# Fitting a nanobody to an XRE family regulator

The chemical problem at this site is a mixed surface: nonpolar side chains lie among positively charged arginines and loops with exposed backbone. A binder has to cover the greasy parts while finding partners for the polar groups it takes away from water.

The target is an XRE family transcriptional regulator from Actinomycetes, possibly just one domain of it: MVTEQNSPHERWVPGAGRDNEEVRAGREEARLAFELGTAVRKRRLALGLTQEELARRAGLTQPALSRLESGGPTPTIGVLDRLAHALGAKLKVEFTDAA

The starting nanobody is: EVQLVESGGGLVQAGGFLRLSCELRGSISGLKTMAWFRQAPGKEREFVAGMDRDADYAEFVKGRFTISRDNAKSTVYLQMSSLKPEDTAIYFCARSRDGLLLTRAEDYDYWGRGTQVTVSS

Numbering runs sequentially along each chain, not by an antibody scheme. All structures and binding outcomes here come from computed predictions, not measurements.

At the start, the binder's CDR3 lies along the target's Gly59 to Thr61 loop and reaches Pro73, Thr76 and Arg82. CDR2 brings aspartates toward the target's Arg67, and framework Phe47 rests on the target's Thr61. Each mutant is compared with the parent sequence, meaning the best design up to that point.

## Along the target's loops

The first mutation is T103V. In CDR3, Thr103 hydrogen bonds to the backbone of the target's Gly59, through main chain and side chain, and rests against Leu60 and Thr61. What T103V does, basically, is leave predicted binding about where it was, so the parent stays. Valine lacks the hydroxyl but keeps the main-chain bond and packs against Gly59, which suggests the hydroxyl is dispensable.

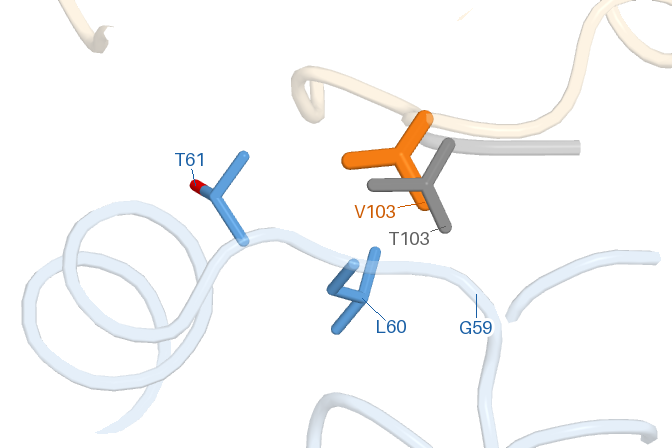
T103V beside the target's Gly59, Leu60 and Thr61, with the old side chain gray, the new one orange and target residues blue. Each close-up shows one of several predicted models, with close polar atoms joined by dashes; the discussion ignores those that don't recur across predictions.

G99P replaces a CDR3 glycine that only grazes the target's Pro73. Given G99P, the model would expect greatly improved binding, and this mutant becomes the parent. The new ring lies against the target's Pro73 and Pro75, and the binder's Asp98 now touches Pro75 too. Proline probably helps by adding nonpolar surface and by stiffening a flexible stretch of the loop.

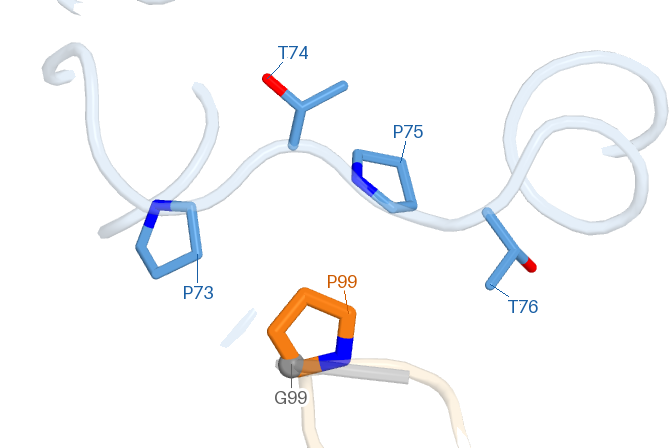
G99P with the target's Pro73, Thr74, Pro75 and Thr76.

D56Y is in CDR2, where Asp56 in this parent simply rests on the target's Thr61 and Pro63. The modeled complex suggests that D56Y does not appreciably change binding, and it is not kept. Tyrosine touches the same residues, so the larger ring apparently finds nothing extra to hold.

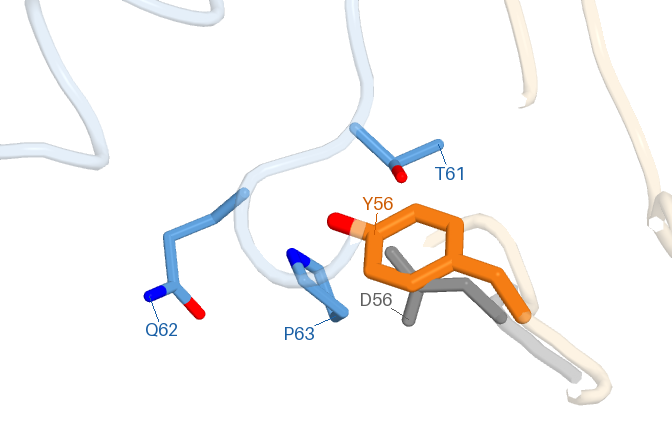
D56Y with the target's Thr61, Gln62 and Pro63.

## Around the target's Thr76, Val79 and Arg82

D98Y changes a CDR3 aspartate that hydrogen bonds to the side chain and backbone of the target's Thr76 and sits against Pro75 and Thr76. So, the D98Y mutant versus the parent: it is predicted to bind far more weakly. No reliable bound arrangement emerges, so there are no new contacts to read. A bulky ring probably cannot reproduce the compact carboxylate's hydrogen bonds.

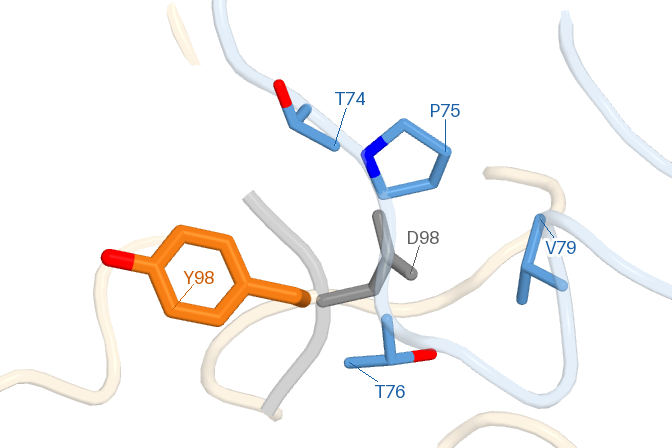
D98Y laid onto the parent's pose, with the target's Thr74, Pro75, Thr76 and Val79.

D98E alters the same partner of Thr76, keeping the charge and adding one methylene. With D98E installed, the nanobody is expected to be a much inferior binder. The model cannot place it with confidence. Charge alone is evidently not enough, and the likely requirement is a carboxylate at aspartate's reach.

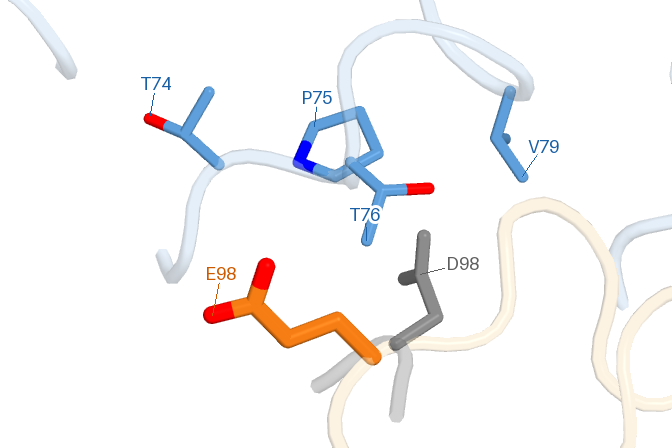
D98E laid onto the parent's pose, with the target's Thr74, Pro75, Thr76 and Val79.

Further along CDR3, D107V replaces the aspartate that forms a salt bridge with the target's Arg82. What D107V does is sharply reduce predicted binding. The modeled complex becomes uncertain, plausibly because valine offers the arginine neither a countercharge nor a hydrogen bond.

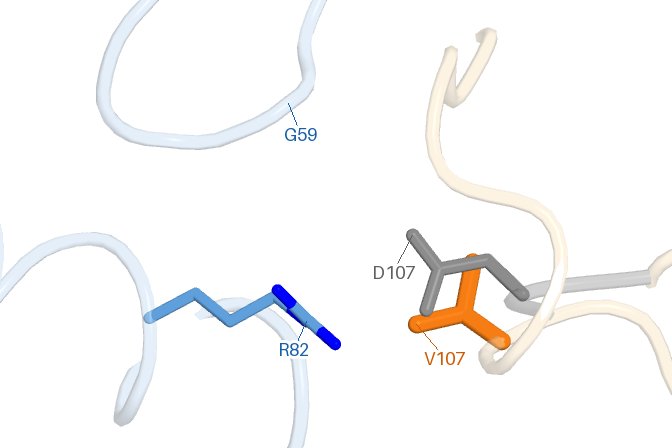
D107V with the target's Gly59 and Arg82.

R97N and D107Y come together, changing an arginine that just brushes the target's Thr76 and the aspartate paired with Arg82. Given this pair, the model would expect diminished binding, so the parent stands. Asn97 remains peripheral, while Tyr107 hydrogen bonds to the backbone of the target's Ala58 and lies against Gly59, Val79 and Arg82. The binder's Glu106 takes up a salt bridge with Arg82. These substitutes may only partly repay the loss of Asp107, though R97N could also contribute.

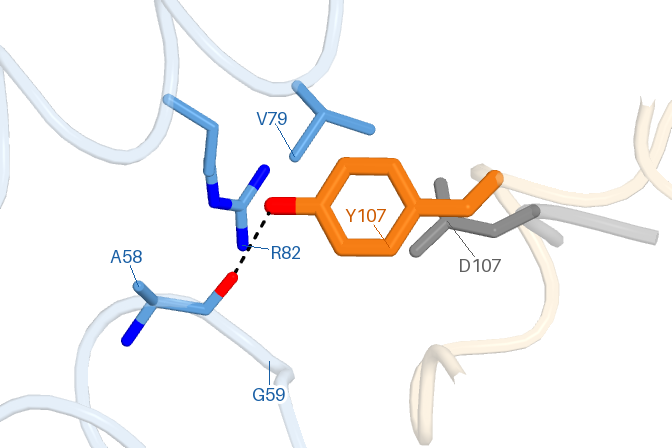
D107Y with the target's Ala58, Gly59, Val79 and Arg82.

R104Y changes a CDR3 arginine that hydrogen bonds to the backbone of the target's Arg57 and lies against Gly59 and Arg82, putting like charges close together. The modeled complex suggests that R104Y leaves binding essentially unchanged, and the parent stays. Tyrosine removes the charge conflict, hydrogen bonds to the backbone of the target's Arg56 and Arg57, and covers Ala58, Gly59 and Arg82. The contacts do not explain why this brings no gain.

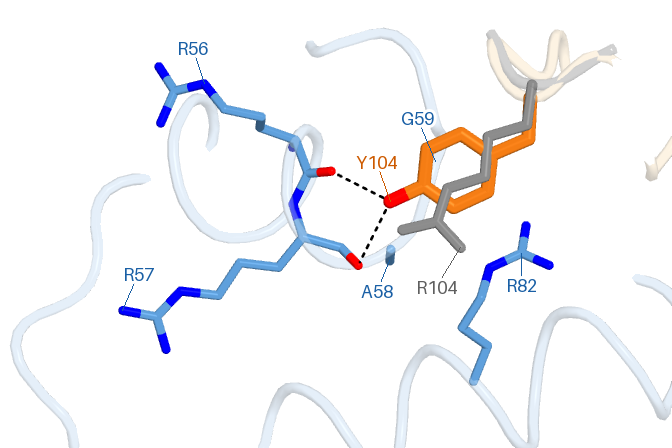
R104Y with the target's Arg56, Arg57, Ala58, Gly59 and Arg82.

L102R replaces the CDR3 leucine nestled against the target's Leu60 and Val79. So, L102R versus the parent: the mutant is predicted to bind much more weakly. It yields no trustworthy complex. A long cation is presumably a poor fit for a nonpolar patch, especially with the target's Arg82 nearby.

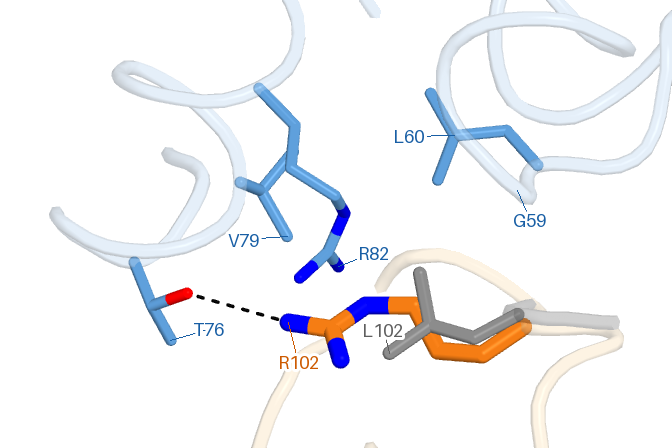
L102R with the target's Gly59, Leu60, Thr76, Val79 and Arg82.

## The Gly59 to Thr61 loop and its neighbors

L101I swaps isomers at a CDR3 position that packs against the target's Thr61 and shares a main-chain hydrogen bond with it. With L101I installed, the nanobody is predicted to be a superior binder, and it becomes the parent. Isoleucine keeps those contacts, while the binder's Arg104 loses its bond to the target's Arg57. The contacts at position 101 do not explain the gain, though beta branching may favor the extended backbone that pairs with Thr61.

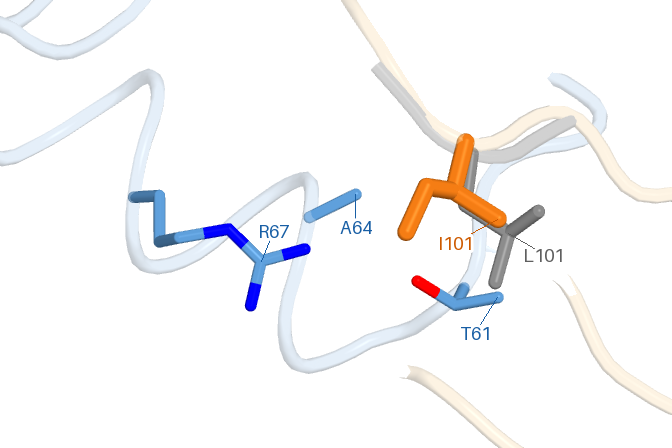
L101I with the target's Thr61, Ala64 and Arg67.

Next come D56V and I101L together, the latter restoring leucine against the target's Thr61. In this parent, the binder's Asp56 hydrogen bonds to Thr61 and forms a salt bridge with the target's Arg67, besides resting on Thr61 and Pro63. What the pair does is greatly reduce predicted binding. Val56 keeps only the packing, and Leu101 makes the same contacts as isoleucine. The binder's Phe47 leaves Thr61, while Asp52 picks up Arg67. Undoing the helpful isoleucine probably costs something, and the lost polar contacts may add to it.

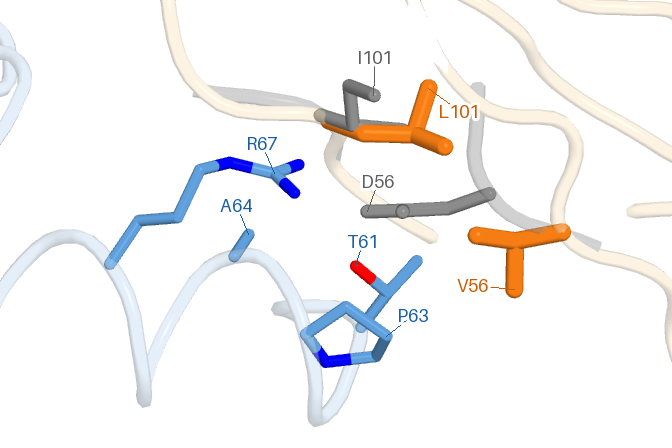
D56V and I101L with the target's Thr61, Pro63, Ala64 and Arg67.

T103V returns on the Ile101 parent, where Thr103 still bonds to the target's Gly59 backbone and touches Leu60 and Thr61. Given T103V, the model would expect roughly unaltered binding, so threonine stays. Valine retains the main-chain bond and packs along Gly59, Leu60 and Thr61. Backbone pairing and a similar shape seem to be enough here.

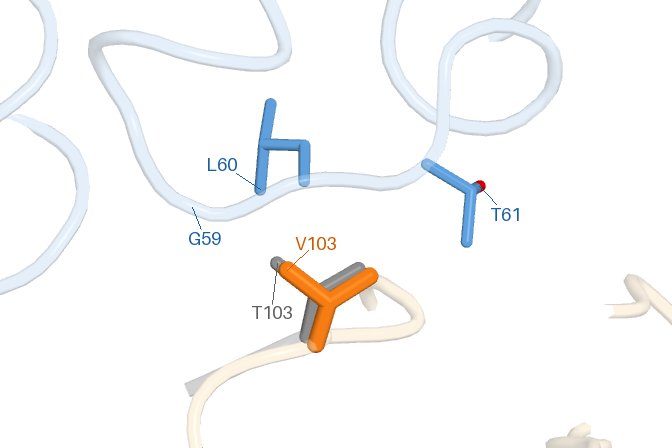
T103V with the target's Gly59, Leu60 and Thr61.

L102Q and R104M are made together. Leu102 now rests on the target's Val79, and Arg104 lies against Gly59 and the like-charged Arg82. The modeled complex suggests that the pair loosens binding, and neither is kept. Gln102 only skims the target's Gly59, Leu60, Val79 and Arg82, and Met104 touches just Gly59. Lost nonpolar packing at 102 would fit the L102R result, but the two mutations cannot be separated.

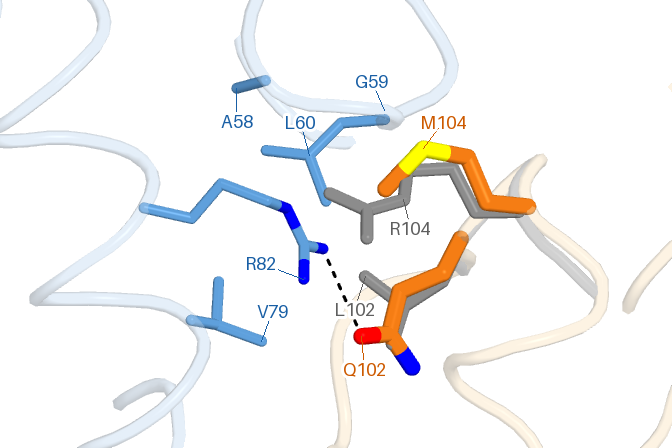
L102Q and R104M with the target's Ala58, Gly59, Leu60, Val79 and Arg82.

D56F removes the CDR2 carboxylate that engages the target's Thr61 and Arg67, this time leaving Ile101 in place. So, D56F versus the parent: the mutant is expected to bind far more weakly. Phenylalanine rests on Thr61 and Pro63 without polar bonds. The binder's Asp54 also loses Arg67, Phe47 leaves Thr61, and Arg53 ends up near Arg67, although Asp52 gains a salt bridge to it. D56Y was neutral in a parent whose Asp56 made no polar contacts, so the aspartate probably matters once it joins this network.

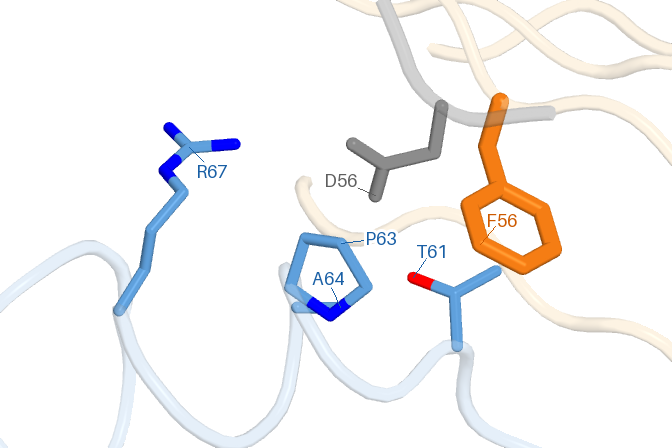
D56F with the target's Thr61, Pro63, Ala64 and Arg67.

## CDR3 across the Pro73 to Arg82 stretch

D98P replaces the aspartate that hydrogen bonds to the target's Thr76 and, in this parent, packs on Pro75, Thr76 and Val79. With D98P installed, the nanobody is predicted to be a far poorer binder. No dependable pose is found. Proline's side chain cannot hydrogen bond, and placing it next to the binder's Pro99 may also distort the loop.

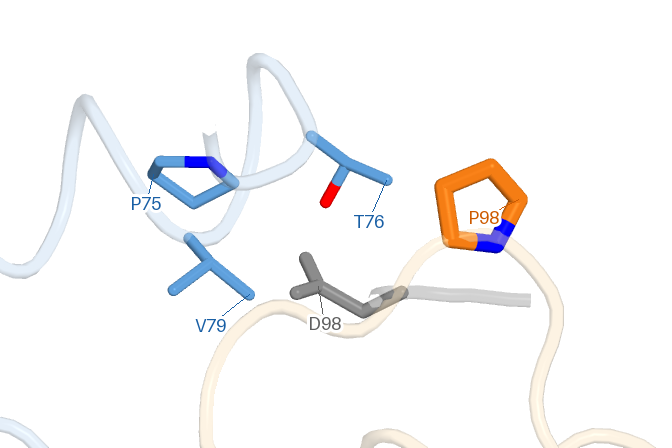
D98P laid onto the parent's pose, with the target's Pro75, Thr76 and Val79.

D98N keeps the size of that same Thr76 partner but turns its carboxylate into an amide. What D98N does is cut predicted binding sharply. The model again fails to settle on a complex. Taken with D98E, this suggests that the position needs both aspartate's charge and its length.

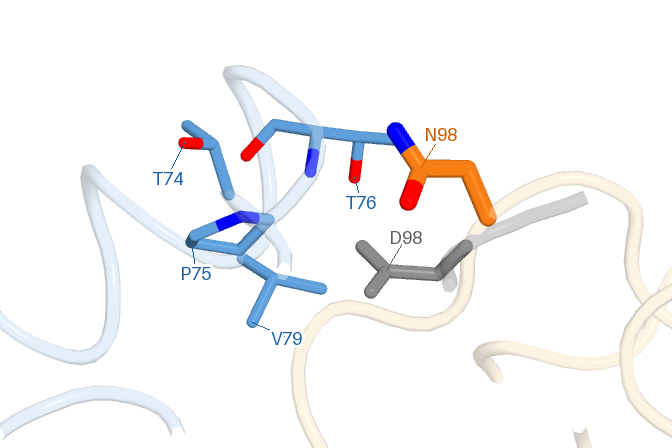
D98N laid onto the parent's pose, with the target's Thr74, Pro75, Thr76 and Val79.

D107T puts a small polar residue in place of the aspartate paired with the target's Arg82. Given D107T, the model would expect greatly diminished binding. Its placement on the target is uncertain. A hydroxyl apparently cannot stand in for the salt bridge, consistent with the valine and tyrosine mutants.

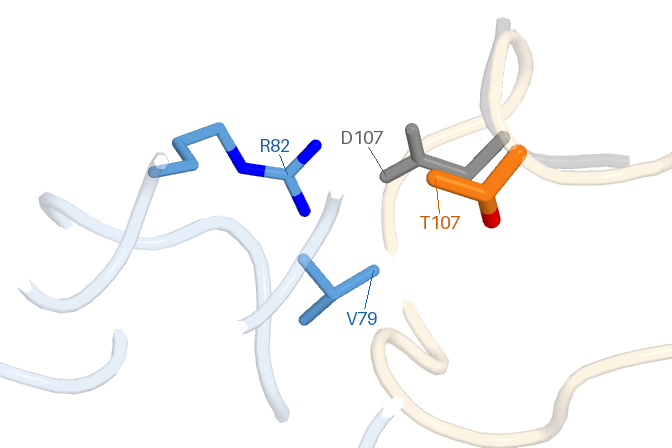
D107T laid onto the parent's pose, with the target's Val79 and Arg82.

L100N and R104F arrive together. The binder's Leu100 sits among the target's Leu60, Leu68, Pro73 and Pro75, while Arg104 lies against Gly59 and Arg82. The modeled complex suggests that the pair tightens binding, and this mutant becomes the parent. Asn100 keeps contact with Leu60 and hydrogen bonds to the Pro73 backbone. Phe104 covers Ala58, Gly59 and Arg82 without charge repulsion, and the binder's Leu102 regains Leu60. Either mutation or both could be responsible, and the neutral R104Y result cautions against crediting the ring alone.

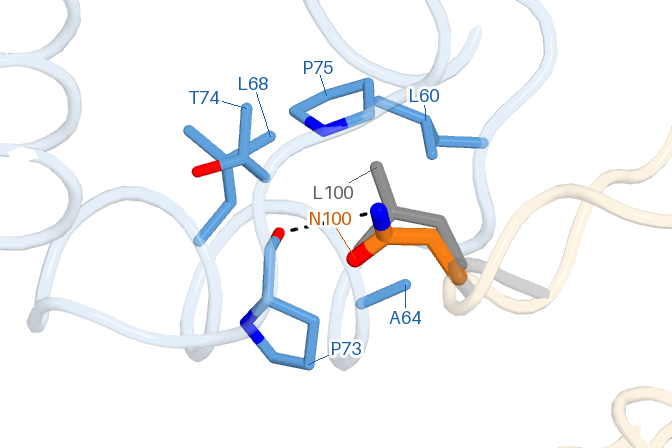
L100N with the target's Leu60, Ala64, Leu68, Pro73, Thr74 and Pro75.

R97Y changes the CDR3 arginine that makes only glancing contact with the target's Thr76. So, R97Y versus the parent: they are predicted to bind about equally, and arginine stays. Tyrosine is just as marginal, so this position probably contributes little directly.

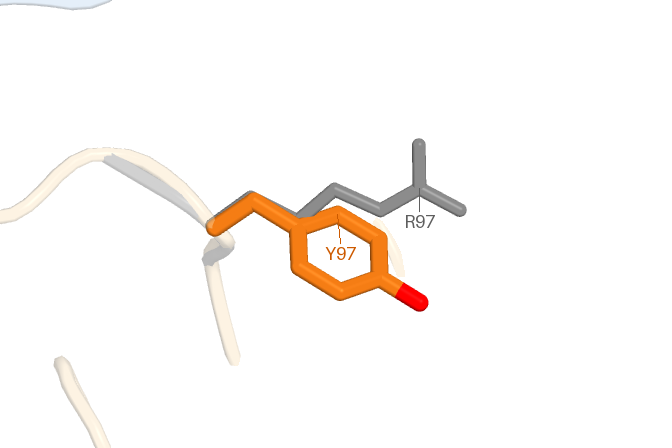
R97Y, with no target residue close enough to be drawn.

## The whole interface

The best design carries G99P, L100N, L101I and R104F. It has a confidently modeled interface and is predicted to bind far better than the starting nanobody.

Its sequence is: EVQLVESGGGLVQAGGFLRLSCELRGSISGLKTMAWFRQAPGKEREFVAGMDRDADYAEFVKGRFTISRDNAKSTVYLQMSSLKPEDTAIYFCARSRDPNILTFAEDYDYWGRGTQVTVSS

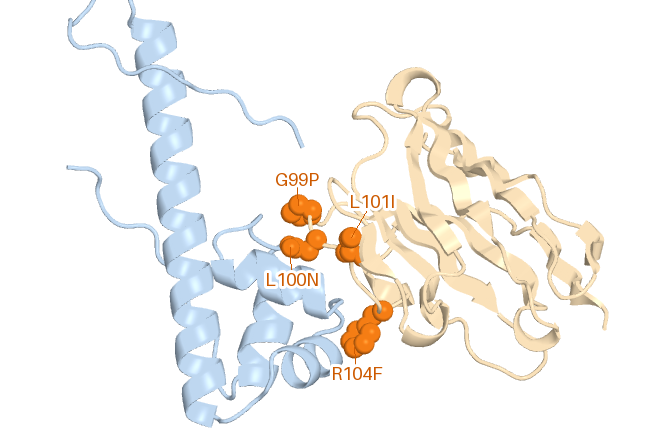
The final complex, with the target pale blue, the binder pale orange and the side chains that differ from the start as orange spheres.

The predictions favor a binder with well-placed aspartates: Asp98 at the target's Thr76, Asp107 at Arg82 and, in the Ile101 background, Asp56 at Thr61 and Arg67. Between them, CDR3 should pair its backbone with the target's Gly59 and Thr61, with isoleucine preferred to leucine at 101 and either threonine or valine at 103. Proline at 99 suits the target's Pro73, and leucine at 102 suits the Leu60 and Val79 patch. Asn100 and Phe104 are favored as a pair, while position 97 looks tolerant.

What the predictions disfavor is replacing Asp98, even with glutamate or asparagine, removing the charge at 107, trading an engaged Asp56 for a nonpolar residue, or putting arginine, and possibly other polar side chains, at 102.